Engineer: The target is a HIRAN domain-containing protein from Curtobacterium: MHDQALWFEEETTGQLVNVANGKLRSLGLWTGQLRGTEYLALIIKHADLSPGAALSLVREPDNEADPYAVCVHADAGPVGYVNKRMARPLAKELDAGVSLRAVSLGGRRWMAADPDVVAWLLGRRT

The starting antibody Fv, numbered sequentially along each chain, is: VH: QVQLQESGPGLVKPSQTLSLTCSFSGFSIDTSRSGPGWIRQPSGKGLEWLAHILWDDQSRYNPSLKSRLTISKDTSKNQVSLKITSVTAADTAVYFCARILVEEGSFSDWGQGTLVTVSS VL: DIQMTQSTSSLSASVGDRVTITCRASQDISDELSWYQQKPGKAVKLLIYYADDLKSGVPSRFSGSGSGTDYTLTISSLQQEDFATYFCLQNYGGTYTFGQGTKLEIK

Backbone model:
């Protein structure tokens, strides 16, 4: 667990949310860095991962590494995985049908939240 | 259960080509977002990555050895092979096959290794 | 080329001890670091990936930490079966470099 809160401040809102993942999740925010990207380079080369670009959170219950795996897709296909510690609680919310909107924060960084929260955040990023 | 089994010649003479095969069971080497690879360990020394080949046939090689290495897979036999040309005593090592799972970004499962000795 | 240094080649400890093993990269590797356990005659086992994610089936006494250039594997309460050599691995930028290994011996 490293630097996610600091990067979120710089990339999305401009406000400091100096929190561990738990405090961001109490605000309804999920964020992190994509894992496995070094093996997905051809897909990523053709993906739109600019800040605000749309992403999808895709459950992989049959993934041999982790039944809680959450794969992140761009339009071009899979671009990475949610880290393991975040994937477990996120998978439970997705399996329960919670509505989340995911977007790129640029590079390997991503976020997800309630669709209205994401729309509000994107409206503030000039 | 995923099992990996290396097979090699045991003894190879200098200047010849070393050929290794890894057989997989319980796992298809074409499984999406995965791929087999090779690592070696000279006696009493550290581990050295050699090569891997992913499900989409992209391969990568250790740059210091690339001119001498060829990795290939045979999907019908569920096997991966490594060839090392022009061997010397420095190529004496235990050779491991392993598989990468992209979600773990690492060599997730390993075989037990096979010793190859390069000697006249 | 990225070098990985495990400055301690051998470490002695007793069952029940907290043990730390360190690994330093020659440049920032952005948490693209894993830890492996090697025992003679056994397949090498992945313990930790992406610096701090525990592989399924690995006991929770193992943990990873660190960032940038400095990374640590911790065994919170050493068990008899934990005698082994431990290696770090970086995979930043499409190449792989292992540390030299740290042999953990019982006192």
């Amino acid at each position: 667990m490293h630097d996610q809160a600091l990067w979120f401040e710089e990339e999305t809102t401009g406000q400091l949310v100096n929190v561990a993942n738990g405090k961001l999740r109490s605000l309804g925010l999920w964020t992190g860095q994509l894992r496995g990207t070094e093996y997905l380079a051809l897909i990523i080369k053709h993906a739109d991962l600019s800040p605000g670009a749309a992403l999808s959170l895709v459950r992989e219950p049959d993934n041999e590494a982790d039944p809680y795996a959450v794969c992140v897709h761009a339009d071009a296909g899979p671009v990475g995985y949610v880290n393991k510690r975040m994937a477990r609680p996120l998978a439970k919310e997705l399996d329960a049908g919670v509505s989340l909107r995911a977007v790129s924060l640029g590079g390997r960084r991503w976020m997800a939240a309630d669709p209205d929260v994401v729309a509000w955040l994107l409206g503030r990023r000039t | 259960q995923v099992q990996l089994q290396e097979s090699g010649p045991g003894l190879v003479k200098p200047s010849q080509t070393l050929s290794l095969t890894c057989s997989f069971s319980g796992f298809s080497i074409d499984t999406s977002r995965s791929g087999p690879g090779w690592i070696r360990q000279p006696s009493g020394k550290g581990l050295e990555w050699l090569a891997h080949i992913l499900w989409d046939d992209q391969s990568r090689y250790n740059p210091s050895l690339k001119s001498r290495l060829t990795i290939s897979k045979d999907t019908s036999k569920n096997q991966v092979s490594l060839k090392i040309t022009s061997v010397t005593a420095a190529d004496t090592a235990v050779y491991f096959c392993a598989r990468i799972l992209v979600e773990e970004g690492s060599f997730s499962d390993w075989g037990q290794g096979t010793l190859v000795t390069v000697s006249s | 080329d990225i070098q990985m240094t495990q400055s301690t080649s051998s470490l002695s400890a007793s069952v029940g001890d907290r043990v730390t093993i360190t690994c330093r990269a020659s440049q920032d590797i952005s948490d693209e670091l894993s830890w492996y356990q090697q025992k003679p005659g056994k397949a090498v086992k992945l313990l930790i990936y992406y610096a701090d994610d525990l592989k399924s089936g690995v006991p929770s006494r193992f943990s990873g930490s660190g960032s940038g250039t400095d990374y640590t594997l911790t065994i919170s309460s050493l068990q008899q079966e934990d005698f082994a050599t431990y290696f770090c691995l970086q995979n930043y930028g499409g190449t792989y470099t292992f540390g030299q290994g740290t042999k953990l011996e019982i006192k």

Analyst: Every structure and binding outcome here is a prediction from computed models, not a measurement.

Engineer: The first trial changes light-chain Tyr50 to Asp and Asn91 to Phe. Tyr50 lies against target Arg35 and hydrogen-bonds to the Gly36 backbone; Asn91 hydrogen-bonds to target Glu38 and Tyr39.

Analyst: Predicted affinity falls. Asp50 still meets Arg35, but those hydrogen bonds disappear, as does light-chain Asp53's salt bridge to Arg35. The lost polar contacts probably matter, and the starting design remains the reference.

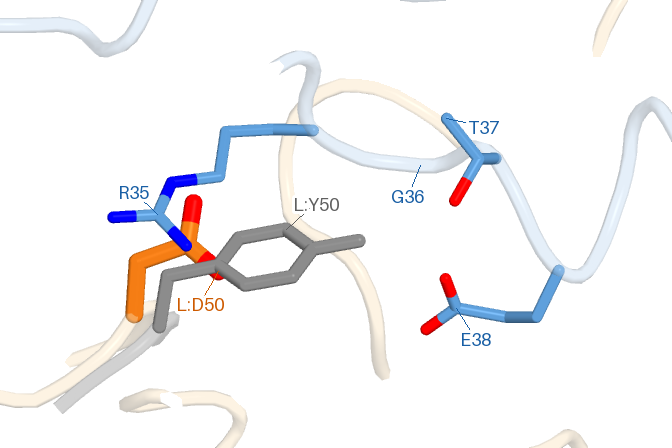
Light-chain Tyr50 (gray) to Asp (orange), with target Arg35, Gly36 and Glu38 in blue. Only one of the repeated predictions is pictured each time, with dashes for its possible hydrogen bonds; the text counts only contacts that most of the models share.

Engineer: What about heavy-chain Gly105 to Trp with light-chain Lys55 to Ala? Gly105, in CDR-H3, makes a backbone hydrogen bond to target Tyr39; Lys55 grazes target Lys84.

Analyst: Predicted affinity is far lower, and the antibody cannot be placed reliably. Tryptophan may not fit beside Tyr39, though neither edit is isolated.

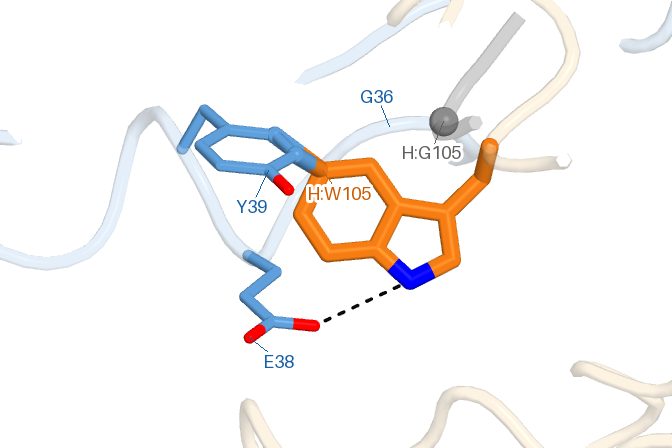
Heavy-chain Gly105 to Trp, with target Glu38 and Tyr39.

Engineer: Take heavy-chain Arg33 to Lys with light-chain Tyr49 to Leu. Arg33, in CDR-H1, pairs with target Glu60, contacts Leu40 and Pro78, and hydrogen-bonds to Tyr81. Framework Tyr49 brushes target Lys84.

Analyst: The pair is predicted to be neutral. Lys33 keeps the Glu60 salt bridge and Leu49 rests against Lys84, so lysine seems an adequate source of positive charge. The reference stays.

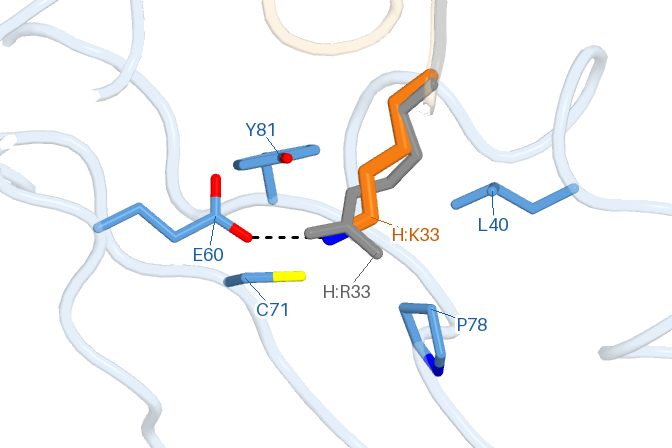
Heavy-chain Arg33 to Lys, with target Glu60, Pro78 and Tyr81.

Engineer: And heavy-chain Gly35 to Thr with Gln58 to Leu? Gly35 has no stable contact; Gln58, in CDR-H2, lies against target Leu42.

Analyst: Predicted affinity rises, and both edits enter the reference. Thr35 packs against target Tyr39, perhaps filling space glycine leaves empty, while Leu58 only skims Ala41. Heavy-chain Arg33 also trades its Leu40, Pro78 and Tyr81 contacts for a salt bridge to target Asp62, so the credit is hard to assign.

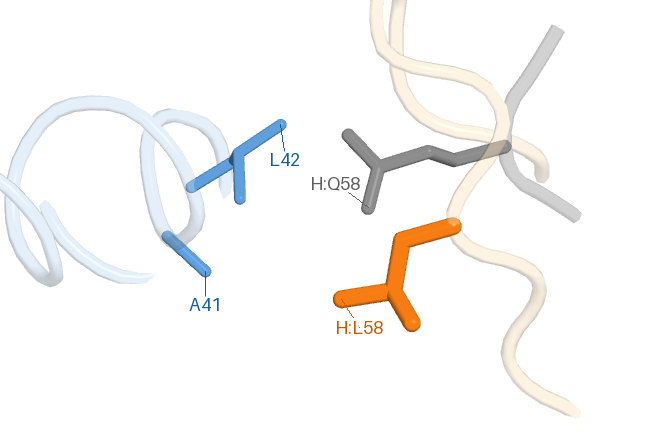
Heavy-chain Gln58 to Leu, with target Ala41 and Leu42.

Engineer: Next is heavy-chain Arg60 to Tyr with light-chain Glu32 to Lys. Arg60 has no steady partner; Glu32, in CDR-L1, sits near target Glu38.

Analyst: This is predicted to be beneficial, and both edits carry forward. Lys32 forms a salt bridge with Glu38, while Tyr60 grazes target Glu38 and Ala41. Turning repulsion into attraction is the likeliest explanation, though Tyr60 may contribute.

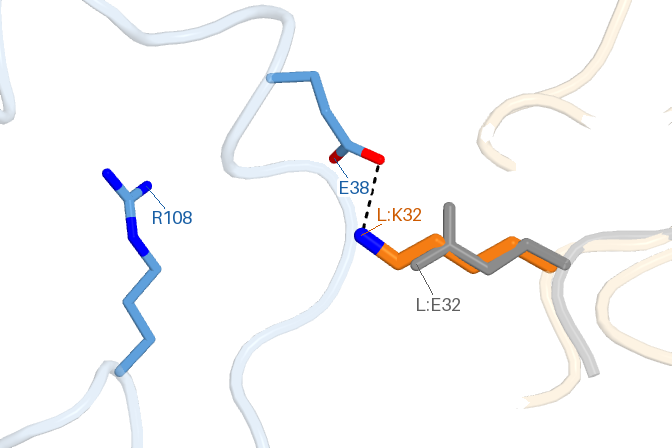
Light-chain Glu32 to Lys, with target Glu38 and Arg108.

Engineer: How about heavy-chain Trp55 to Phe and Glu103 to Ala? Trp55 contacts target Ile43. Glu103 lies against target Ala65 and Tyr81, near Asp66.

Analyst: Predicted affinity is higher, making this the reference. Phe55 has no lasting contact, and Ala103 keeps only Tyr81. Since contacts shrink, the gain plausibly comes from removing a negative charge beside Asp66.

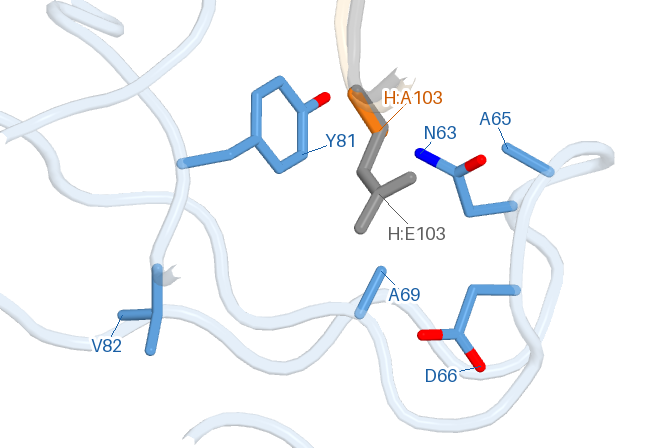
Heavy-chain Glu103 to Ala, with target Ala65, Asp66 and Tyr81.

Engineer: Consider heavy-chain Arg33 to Leu and Arg99 to Tyr. Arg33 forms salt bridges with target Glu60 and Asp62, and Arg99 with Glu64.

Analyst: Predicted affinity falls sharply. Leu33 hardly reaches the target. Tyr99 hydrogen-bonds to Glu64, but heavy-chain Asp109 now sits near that same acid. This acidic loop apparently needs positive partners.

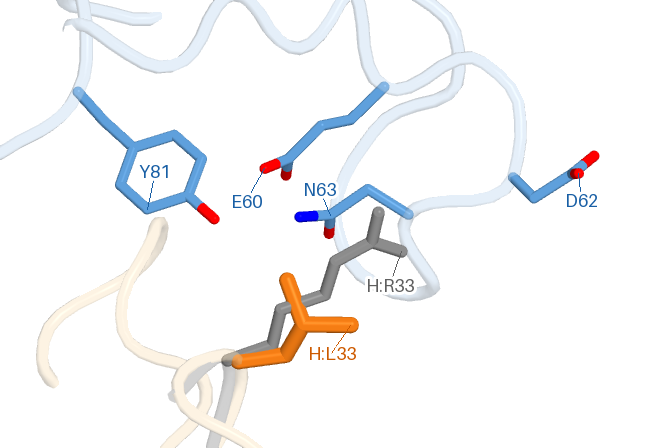
Heavy-chain Arg33 to Leu, with target Glu60 and Asp62.

Engineer: What of heavy-chain Ala103 to Val with light-chain Leu54 to Pro? Ala103 touches target Tyr81; Leu54's backbone hydrogen-bonds to target Lys84.

Analyst: Predicted affinity holds level, so the reference stands. Val103 adds target Ala65 and Pro54 preserves the backbone bond, but light-chain Asp52 loses a salt bridge to target Arg85. Gains and losses may cancel.

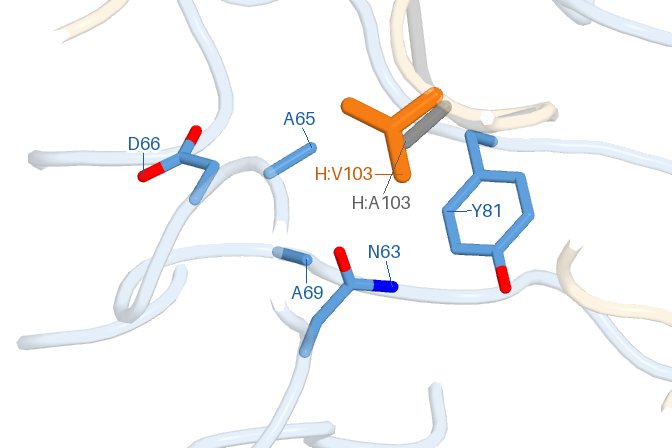
Heavy-chain Ala103 to Val, with target Ala65 and Tyr81.

Engineer: Then heavy-chain Arg33 to Ile with light-chain Tyr49 to Leu? Arg33 pairs with target Glu60 and Asp62; Tyr49 brushes Lys84.

Analyst: That is expected to hurt badly. Ile33 forms no salt bridges, and Leu49 has no stable contact. Leu49 is tolerated alongside Lys33 in the earlier trial, which points to the missing charge.

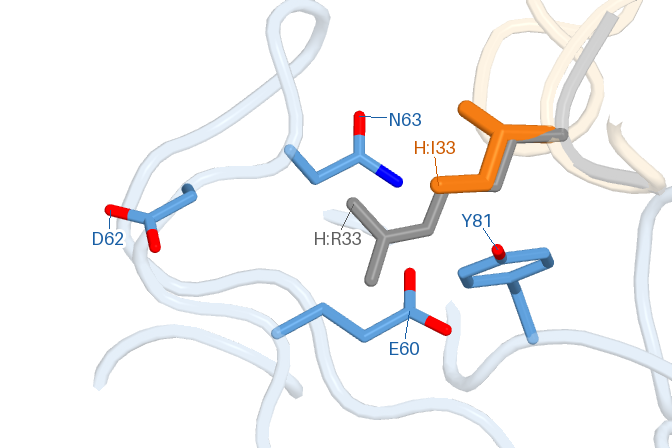
Heavy-chain Arg33 to Ile, with target Glu60 and Asp62.

Engineer: Now heavy-chain Leu54 to Asn and Ser59 to Ala, in CDR-H2. Leu54 rests on target Tyr39; Ser59 has no regular partner.

Analyst: Predicted affinity barely moves, and neither is kept. Asn54 retains Tyr39 and hydrogen-bonds to target Glu38's backbone, while Ala59 stays unengaged. Losing heavy-chain Gly105's bond to Tyr39 may offset the new one.

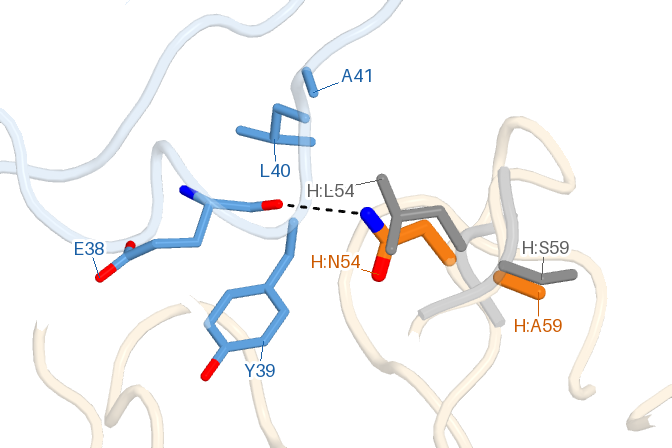
Heavy-chain Leu54 to Asn and Ser59 to Ala, with target Glu38 and Tyr39.

Engineer: What about heavy-chain Val102 to Met with light-chain Asp53 to Glu? Val102 nestles among target Gly36, Tyr39, Leu40 and Tyr81. Asp53 pairs with target Arg35 and Arg85 and touches Lys84.

Analyst: The combination is predicted to be strongly deleterious. Glu53 keeps the salt bridges, but Met102 loses Gly36 and Leu40, and heavy-chain Thr35 and Leu101 lose packing too. Compact, branched valine probably fits this spot better than long methionine.

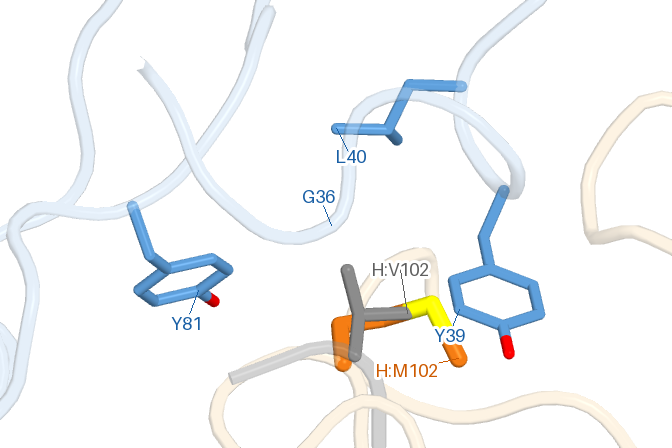
Heavy-chain Val102 to Met, with target Gly36, Tyr39, Leu40 and Tyr81.

Engineer: And heavy-chain Ser32 to Val with light-chain Asp52 to Trp? Ser32 skims target Leu40 and Pro78; Asp52 pairs with target Arg85.

Analyst: Predicted affinity is about the same, leaving the reference in place. Val32 remains peripheral and Trp52 finds no steady partner. That salt bridge looks dispensable, perhaps because light-chain Asp53 also serves Arg85.

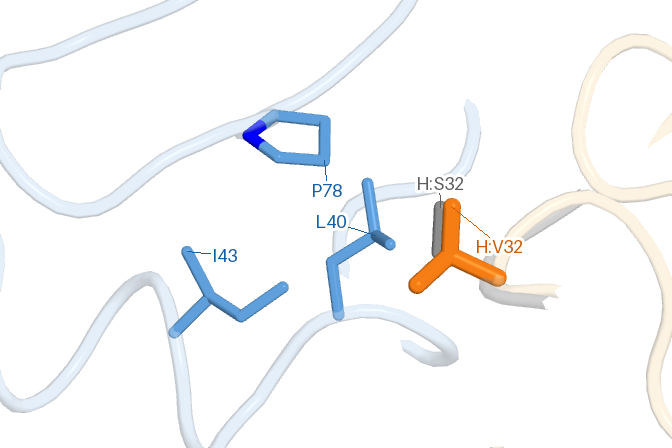
Heavy-chain Ser32 to Val, with target Leu40, Ile43 and Pro78.

Engineer: Take heavy-chain His52 to Lys and Asp56 to Glu. His52 lies against target Tyr39, and Asp56 against Leu42.

Analyst: These are predicted to be neutral and are not kept. The longer Glu56 hydrogen-bonds to the backbone of target Leu42 and Ile43. Weakened contacts may balance that: Lys52 only grazes Tyr39, and light-chain Lys32 and Asn91 lose their bonds to Glu38 and Tyr39.

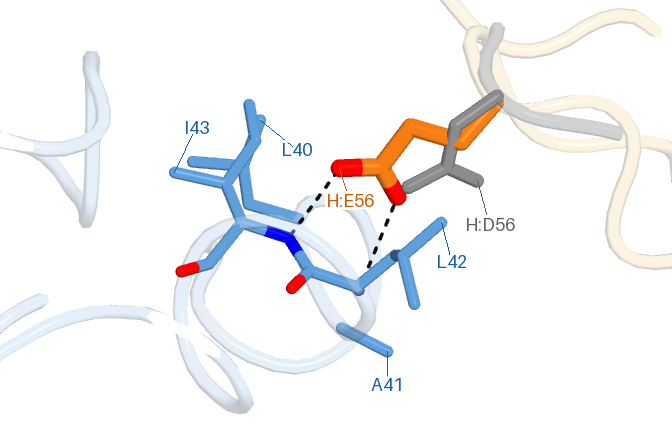
Heavy-chain Asp56 to Glu, with target Leu42 and Ile43.

Engineer: How about heavy-chain Leu58 to Ile with light-chain Tyr50 to Gly? Leu58 skims target Ala41; Tyr50 lies against target Arg35.

Analyst: Predicted affinity is lower. Ile58 reaches target Leu42, but Gly50 loses Arg35, and so does light-chain Asp53. The same salt bridge vanishes in the Asp50 trial, suggesting the ring holds Arg35 in place.

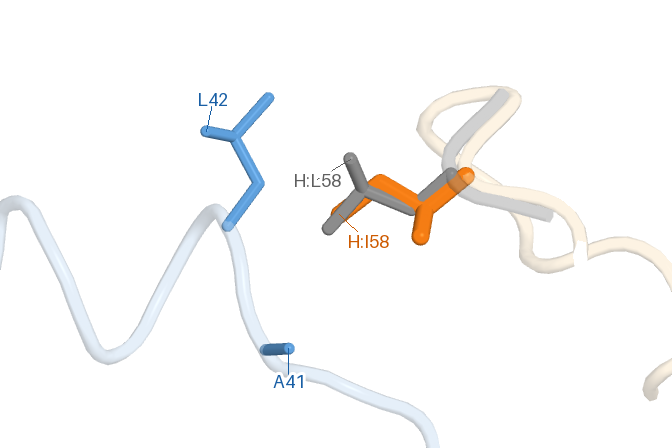
Heavy-chain Leu58 to Ile, with target Ala41 and Leu42.

Engineer: Next, light-chain Tyr49 to Thr and Tyr96 to Phe. Tyr49 brushes target Lys84; Tyr96, in CDR-L3, packs against and hydrogen-bonds to target Tyr39.

Analyst: Predicted affinity stays level, and the reference is unchanged. Thr49 has no stable contact, while Phe96 still packs against Tyr39. The hydroxyl seems optional.

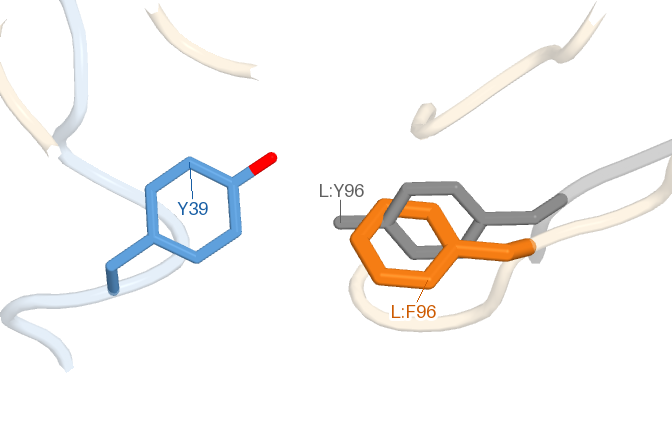
Light-chain Tyr96 to Phe, with target Tyr39.

Engineer: And light-chain Asn91 to Ser with Tyr96 to Met? Both original residues hydrogen-bond to target Tyr39.

Analyst: This is expected neither to help nor hurt, so neither is kept. Ser91 hardly touches Tyr39, but Met96 maintains the packing. Enclosing that ring may matter more than these hydrogen bonds.

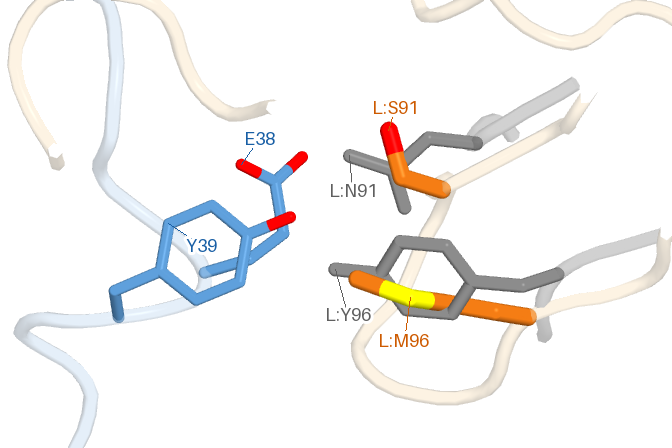
Light-chain Asn91 to Ser and Tyr96 to Met, with target Glu38 and Tyr39.

Engineer: What about heavy-chain Arg33 to Asn and Glu104 to Val? Arg33 pairs with target Glu60 and Asp62; Glu104 touches Ala65.

Analyst: Predicted affinity falls. Val104 keeps Ala65, but Asn33 loses the salt bridges, and light-chain Asn91 loses its bond to Tyr39. Polarity without charge appears insufficient at position 33.

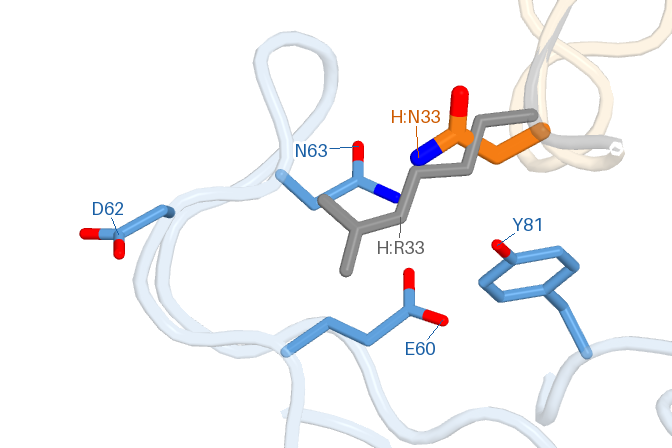
Heavy-chain Arg33 to Asn, with target Glu60 and Asp62.

Engineer: Which design is best overall?

Analyst: The reference carrying heavy-chain Gly35 to Thr, Trp55 to Phe, Gln58 to Leu, Arg60 to Tyr and Glu103 to Ala, plus light-chain Glu32 to Lys. Its modelled interface is confident, and its predicted affinity is far higher than the start's: VH: QVQLQESGPGLVKPSQTLSLTCSFSGFSIDTSRSTPGWIRQPSGKGLEWLAHILFDDLSYYNPSLKSRLTISKDTSKNQVSLKITSVTAADTAVYFCARILVAEGSFSDWGQGTLVTVSS VL: DIQMTQSTSSLSASVGDRVTITCRASQDISDKLSWYQQKPGKAVKLLIYYADDLKSGVPSRFSGSGSGTDYTLTISSLQQEDFATYFCLQNYGGTYTFGQGTKLEIK

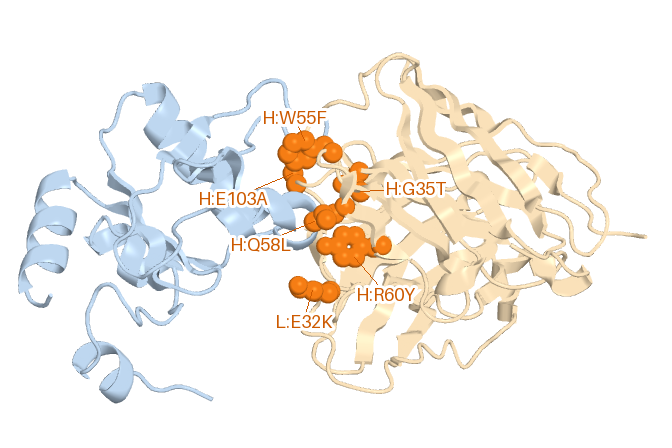
The whole complex, with the target pale blue, the antibody pale orange and changed side chains as orange spheres.

Engineer: What does this target want from a binder?

Analyst: With edits always paired, individual roles are inferred, but the predictions favor matched charges around a well-packed target Tyr39. Heavy-chain 33 should be positive for target Glu60 and Asp62, with heavy-chain Arg99 facing Glu64 and light-chain Lys32 facing Glu38. Light-chain Tyr50 and an acid at 53 suit target Arg35. Around Tyr39, they favor heavy-chain Thr35, compact Val102 and Gly105, and a side chain that packs at light-chain 96. Heavy-chain 103 is best small and uncharged. They disfavor acids near target Glu38 or Asp66, neutral residues at heavy-chain 33, extra bulk at heavy-chain 102 or 105, and losing the ring at light-chain 50.